# Mutating a minibinder against the Patellin-2 GOLD domain

A tyrosine sits at the end of a loop, just ahead of a strand, on the GOLD domain of Arabidopsis thaliana Patellin-2. That domain is the target, and a 74-residue minibinder meets it with two helices, a short strand and nearby loops. All structures and binding effects here are inferred by computation, not measured.

Target sequence: EDGVTEAVVKSTSKYTIDLPATEGSTLSWELRVLGADVSYGAQFEPSNEASYTVIVSKNRKVGLTDEPVITDSFKASEAGKVVITIDNQTFKKKKVLYRSKT

Starting binder: SERLRRLKEEYRRVLRENPDAFRDGVGPQQFESFAYAAEDHPDRRVYARDGGPRLSPEEAMERYLERMRARARQ

Predicted complex (target, then binder):
């Protein structure tokens, strides 16, 4: 659908999504993983390498039957990017669908 | 919290007394990022990209201030 990106997360692989953010902006995103036993996490990486990374969402398993869509947001106090990680340590490829809004 | 308020006051004092310590353009933004994290999610953790321990935002603010004070000593 409009604005939705589809990607494949290969077996035993990680897939990352980088969402750029300007200072003072709020990022929001929706994400769905088709398949079980995949981990989702999100962190904010400031553009300044001397700045500390902020853990936005602690890694957790997703794609279970009763968790259909992940919705998350983050207000960036400095320029950087939200980095979303989908970690597929299974032996089957998985599909992720996502979109974001500033 | 009282710790967060004290850290903000200390930061404002250090900035006022040592404006050149912050001229790299990144320091105020970095401190504000920690302060936002402390206010929004007090249990949230931060960490340095080169791998250090996961810290509370207040601990990160304290380390930042110590680094800035060291730069200001000349």
């Amino acid at each position: 659908e409009d604005g939705v990106t589809e990607a494949v997360v290969k077996s035993t692989s990680k897939y990352t999504i980088d969402l750029p953010a300007t200072e003072g902006s709020t990022l929001s995103w929706e994400l769905r993983v088709l398949g079980a036993d995949v981990s989702y996490g999100a962190q904010f990486e400031p553009s300044n390498e001397a700045s500390y990374t902020v853990i936005v969402s602690k890694n957790r398993k997703v794609g279970l039957t009763d968790e259909p869509v992940i919705t998350d947001s983050f207000k960036a106090s400095e320029a950087g990017k939200v980095v979303i990680t989908i970690d597929n340590q299974t032996f089957k490829k998985k599909k992720v669908l996502y979109r974001s809004k500033t | 919290s009282e710790r967060l308020r004290r850290l903000k006051e200390e930061y404002r004092r250090v900035l006022r007394e040592n404006p050149d310590a912050f001229r790299d353009g990144v320091g105020p933004q970095q401190f504000e990022s920690f302060a936002y994290a402390a206010e929004d999610h007090p249990d949230r953790r931060v960490y340095a990209r080169d791998g250090g321990p996961r810290l509370s935002p207040e601990e990160a603010m304290e380390r930042y201030l110590e680094r800035m004070r060291a730069r200001a000593r000349q």

At the start, the binder's strand pairs backbone to backbone with target T53 and I55, while binder F34, V46, A48 and A60 surround the tyrosine, target Y52. Each mutant is made from the running best and compared with it.

## Q29E+Q30E+M61L

Is Q29E+Q30E+M61L positive, negative or null for affinity?

Negative, by prediction, so it is dropped. In the binder's second helix, Q29 only grazes target E23 and E78, and Q30 target A50 and S51. Binder M61, in the third helix, has no steady contact. The mutant cannot be placed reliably. Repulsion from the target's glutamates is plausible, but no single mutation can be blamed.

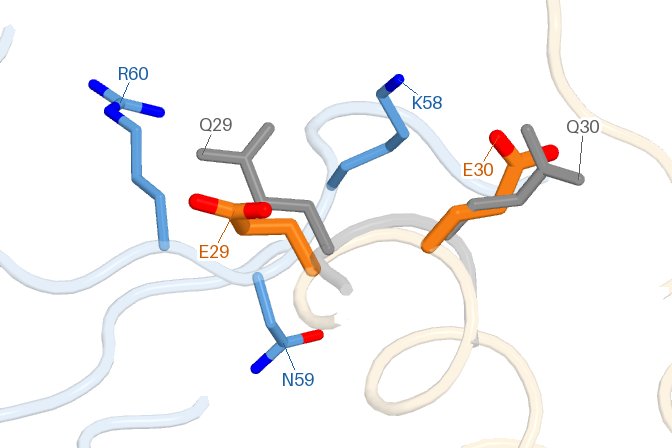
Q30E and Q29E, with the old binder overlaid on the new pose, old side chains gray, new ones orange, and target K58, N59 and R60 blue. Only one of the repeated predictions is pictured each time, with dashes for its possible hydrogen bonds; some don't hold up in repeat predictions, and the text doesn't count them.

## S33A

Is S33A likely to strengthen binding?

No, it is predicted to be neutral, and serine stays. Alanine removes the second-helix hydroxyl available for hydrogen bonds to target S77 and E78. Those bonds may matter little, though the mutant's uncertain placement leaves room for doubt.

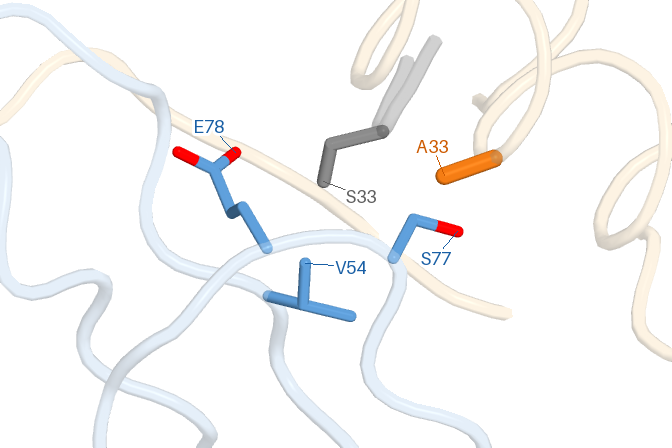
S33A with target V54, S77 and E78.

## A35V+R45E+V46I

Is A35V+R45E+V46I bad news for binding?

No, the computed news is neutral, and the set is not kept. Binder position 35, in the second helix, has no steady contact either way. On the binder's strand, E45 adds a salt bridge to target K58, while I46 holds target Y52 but loses V54. Gains and losses may cancel.

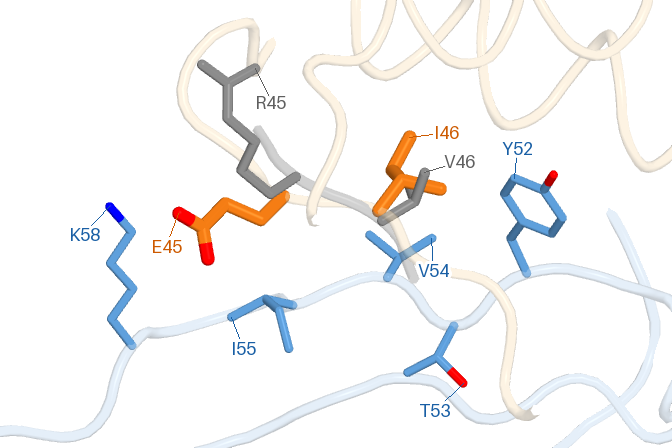
R45E and V46I with target Y52, V54, I55 and K58.

## F34L

How does F34L rate for affinity?

Strongly positive in the prediction, and it becomes the running best. Both side chains rest against target Y52 from the second helix. With leucine, binder Q29 gains a hydrogen bond to target N48, and binder S33 and H41 reach target S51 and K75, respectively. The smaller hydrophobic group probably lets the helix settle closer.

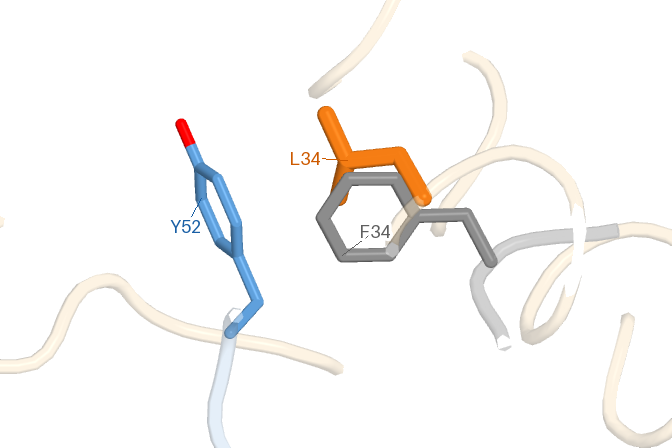
F34L with target Y52.

## L34W

Is L34W likely to tighten binding?

No, it is predicted to weaken it greatly, so leucine stays. Leucine's fit against target Y52 gives way to a complex with no dependable arrangement. Tryptophan's double ring is presumably too bulky for the space.

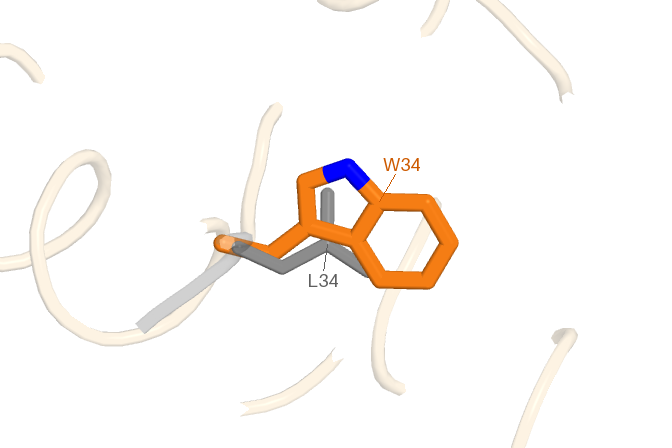
L34W, with the old binder overlaid on the new pose and no target residue near enough to draw.

## Y47R

Frankly, does binding suffer with Y47R?

No, modelled binding is about the same, and the mutation is not adopted. This strand position loses its hydrogen bond to target Q43 and its packing against target T53 and I55, but stays paired with the T53 backbone. New contacts from binder R49 to target P46 and S51 may compensate.

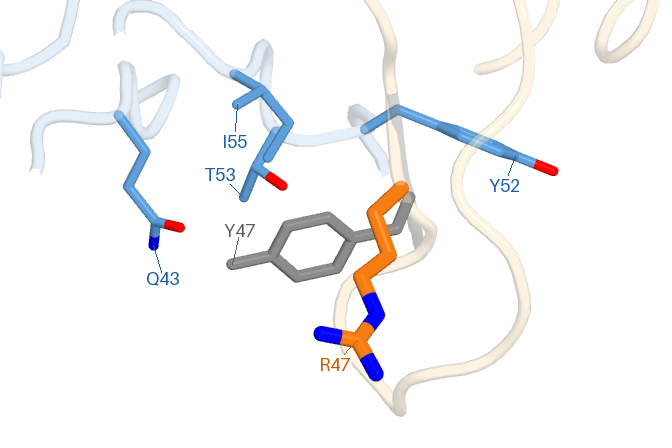
Y47R with target Q43, Y52, T53 and I55.

## R45E

Is R45E alone positive, negative or null?

Positive for predicted affinity, and it joins the running best. The strand keeps its backbone bond to target I55 and gains a salt bridge to target K58. Replacing a positive charge with a negative one beside that lysine is the likely benefit.

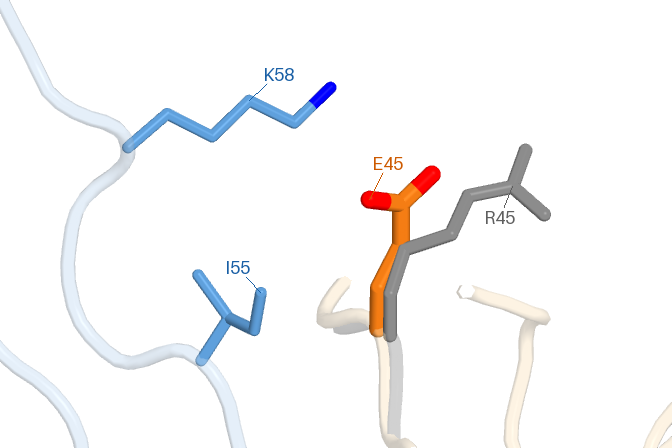
R45E with target I55 and K58.

## Y36R

Should Y36R strengthen binding?

No, it is expected to be neutral and is set aside. Tyrosine leans on target S77 from the second helix, whereas arginine hydrogen bonds to that residue's backbone. Binder R49 gains a salt bridge to target E49, and binder S33 loses its packing against target S51. It looks like an even trade.

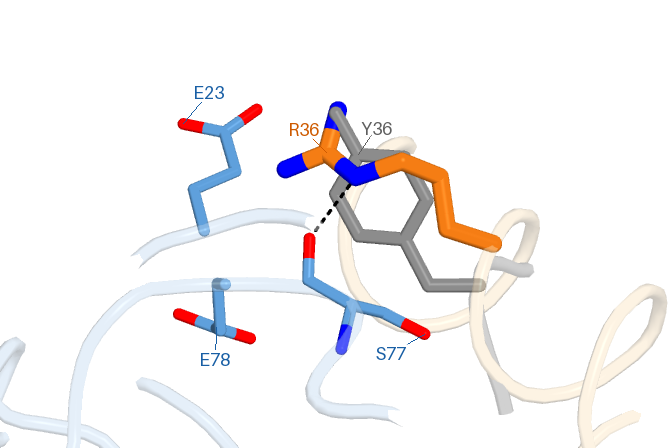
Y36R with target E23, S77 and E78.

## Y47A

Does Y47A spell trouble for binding?

Yes, predicted binding suffers badly, and alanine is rejected. Tyrosine hydrogen bonds to target Q43 and covers target T53 and I55, while the mutant has no trustworthy placement. Since arginine is tolerated, the strand may need a long side chain, or one better suited to strands than alanine, without needing a ring.

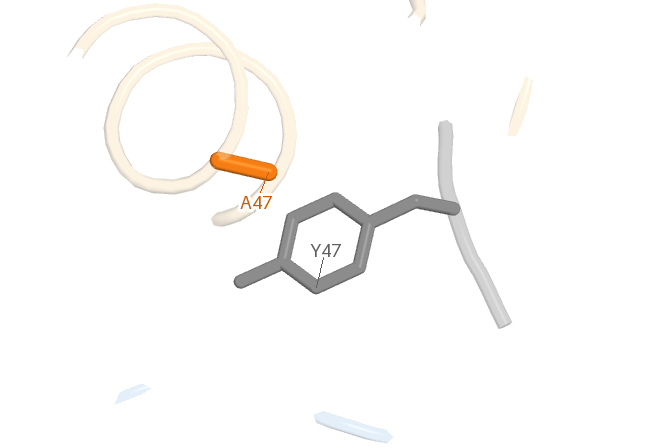
Y47A, with the old binder overlaid on the new pose and no target residue within drawing range.

## Y36R+Y47R+Y64V

How does Y36R+Y47R+Y64V rate for affinity?

Positive, as computed, and all three carry forward. Binder R36 trades packing against target S77 for a salt bridge to target E78. Binder R47 gives up the tyrosine's side-chain contacts but keeps its backbone pairing with target T53. In the third helix, binder V64 touches target Y52, where Y64 has no steady contact, and binder A60 joins it.

Closer packing around the target's tyrosine is a tempting explanation, since each arginine alone is neutral. However, Y64V is never tested separately, so the credit belongs to the combination.

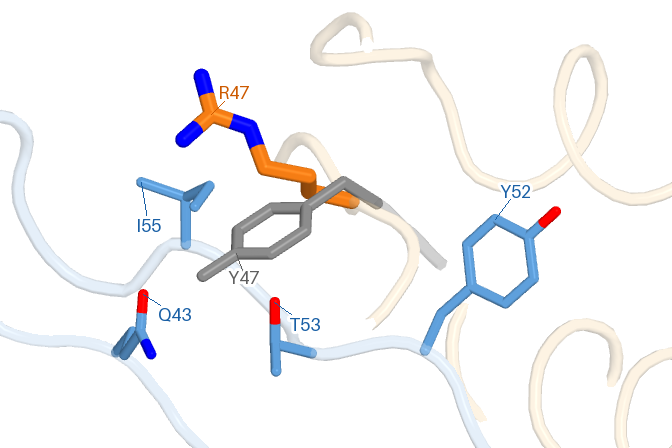
Y47R with target Q43, Y52, T53 and I55.

## Q30R+R44L+A48P

Is Q30R+R44L+A48P likely to improve binding?

No, the prediction is neutral, and the running best stands. Binder R30, in the second helix, keeps its hydrogen bond to the backbone of target A50 but leaves target Y52. In the binder's loops, L44 still lies against target V54 and F74 but loses a bond to the target's V56 backbone. Binder P48 touches target Y52 as alanine does. The largely preserved packing may explain why so little changes.

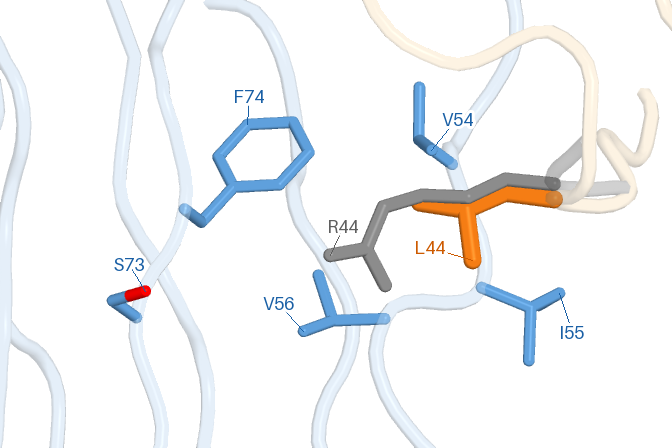
R44L with target V54, V56 and F74.

## D40E+H41K+V46W

Is D40E+H41K+V46W bad news?

Yes, modelled binding falls sharply, and the set is discarded. Beforehand, binder D40 in the second helix forms a salt bridge with target K75 and a hydrogen bond with target S77. Binder H41, in the next loop, sits against target F74 and K75, and binder V46 against target Y52 and V54. Afterward, no reliable pose emerges. Crowding by tryptophan or repulsion between lysines could contribute, but the effects cannot be separated.

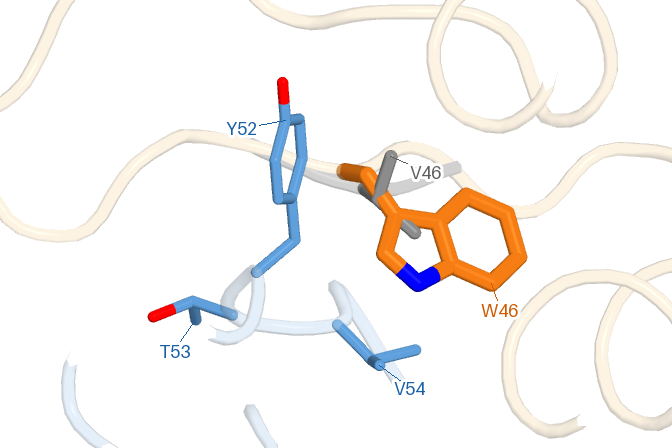
V46W with target Y52, T53 and V54.

## D40V

Is D40V positive, negative or null for affinity?

Slightly positive by prediction, enough to become the running best. Valine gives up the salt bridge to target K75 and the hydrogen bond to target S77, and instead nestles against both residues. Lysine has a long nonpolar stem, and covering it may be worth a little more than pairing with its charge.

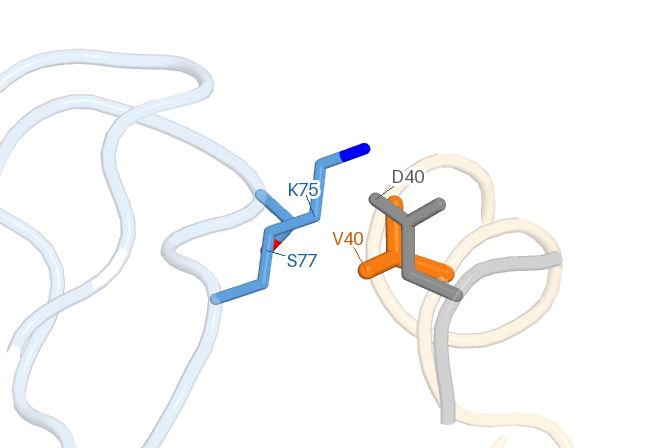
D40V with target K75 and S77.

## V46I

Is V46I alone likely to strengthen binding?

No, it is predicted to weaken it, so valine stays. Isoleucine keeps the strand's contacts with target Y52 and V54 and adds T53, but binder R49 loses its packing against target E45 and a bond to the backbone of target E49. The extra carbon may nudge its neighbours out of place. Such a cost could also have masked the benefit of R45E in A35V+R45E+V46I.

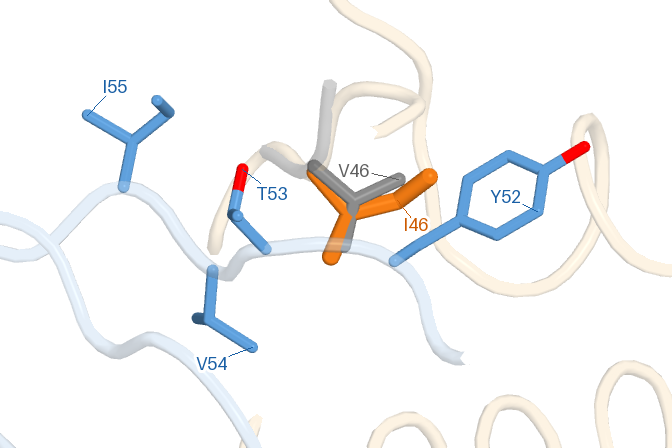
V46I with target Y52, T53, V54 and I55.

## L34Y

Plainly put, does L34Y hurt binding?

Yes, computed binding drops steeply, and leucine is retained. Tyrosine still meets target Y52, but the binder shifts, and its Q29 and Q30 lose hydrogen bonds to target N48 and A50. Phenylalanine, tryptophan and tyrosine all trail leucine by far, suggesting that this helix position has too little room for an aromatic ring.

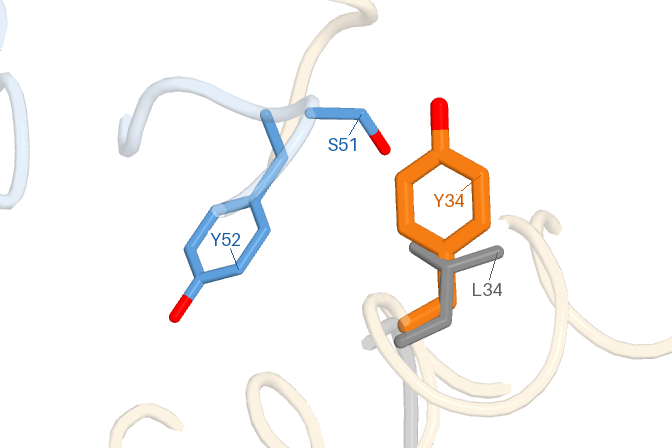
L34Y, with the old binder overlaid on the new pose, beside target S51 and Y52.

## F34L+Y36R+D40V+R45E+Y47R+Y64V

Which design comes out best overall?

The one carrying these six mutations, which is predicted to bind far better than the start and has a confidently modelled interface.

Final binder: SERLRRLKEEYRRVLRENPDAFRDGVGPQQFESLARAAEVHPDREVRARDGGPRLSPEEAMERVLERMRARARQ

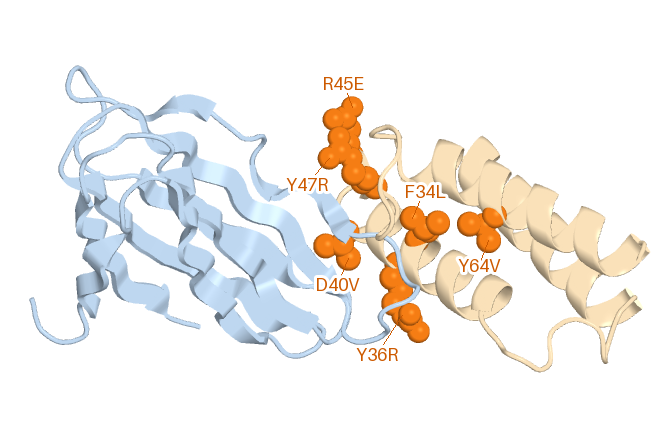
The whole final complex, with the target pale blue, the binder pale orange, and side chains that differ from the start as orange spheres.

## What does this target want from a binder?

The predictions favor compact nonpolar side chains around target Y52, supplied by binder L34, V46, A48, A60 and V64. Size appears to matter, with leucine preferred at position 34 and valine at 46.

They also favor a strand paired with target T53 and I55, with glutamate at binder position 45 facing target K58 and a long residue, tyrosine or arginine, at binder position 47. Around this core, binder Q29, Q30 and R49 hydrogen bond to the target's loop, while binder H41 and R44 cover target F74. Valine at binder position 40 has a slight edge over aspartate beside target K75.

The predictions argue against aromatic rings at binder position 34, isoleucine at 46 and alanine at 47. Glutamates at 29 and 30, lysine at 41 and tryptophan at 46 also deserve caution, though the evidence against them comes only from combined mutations.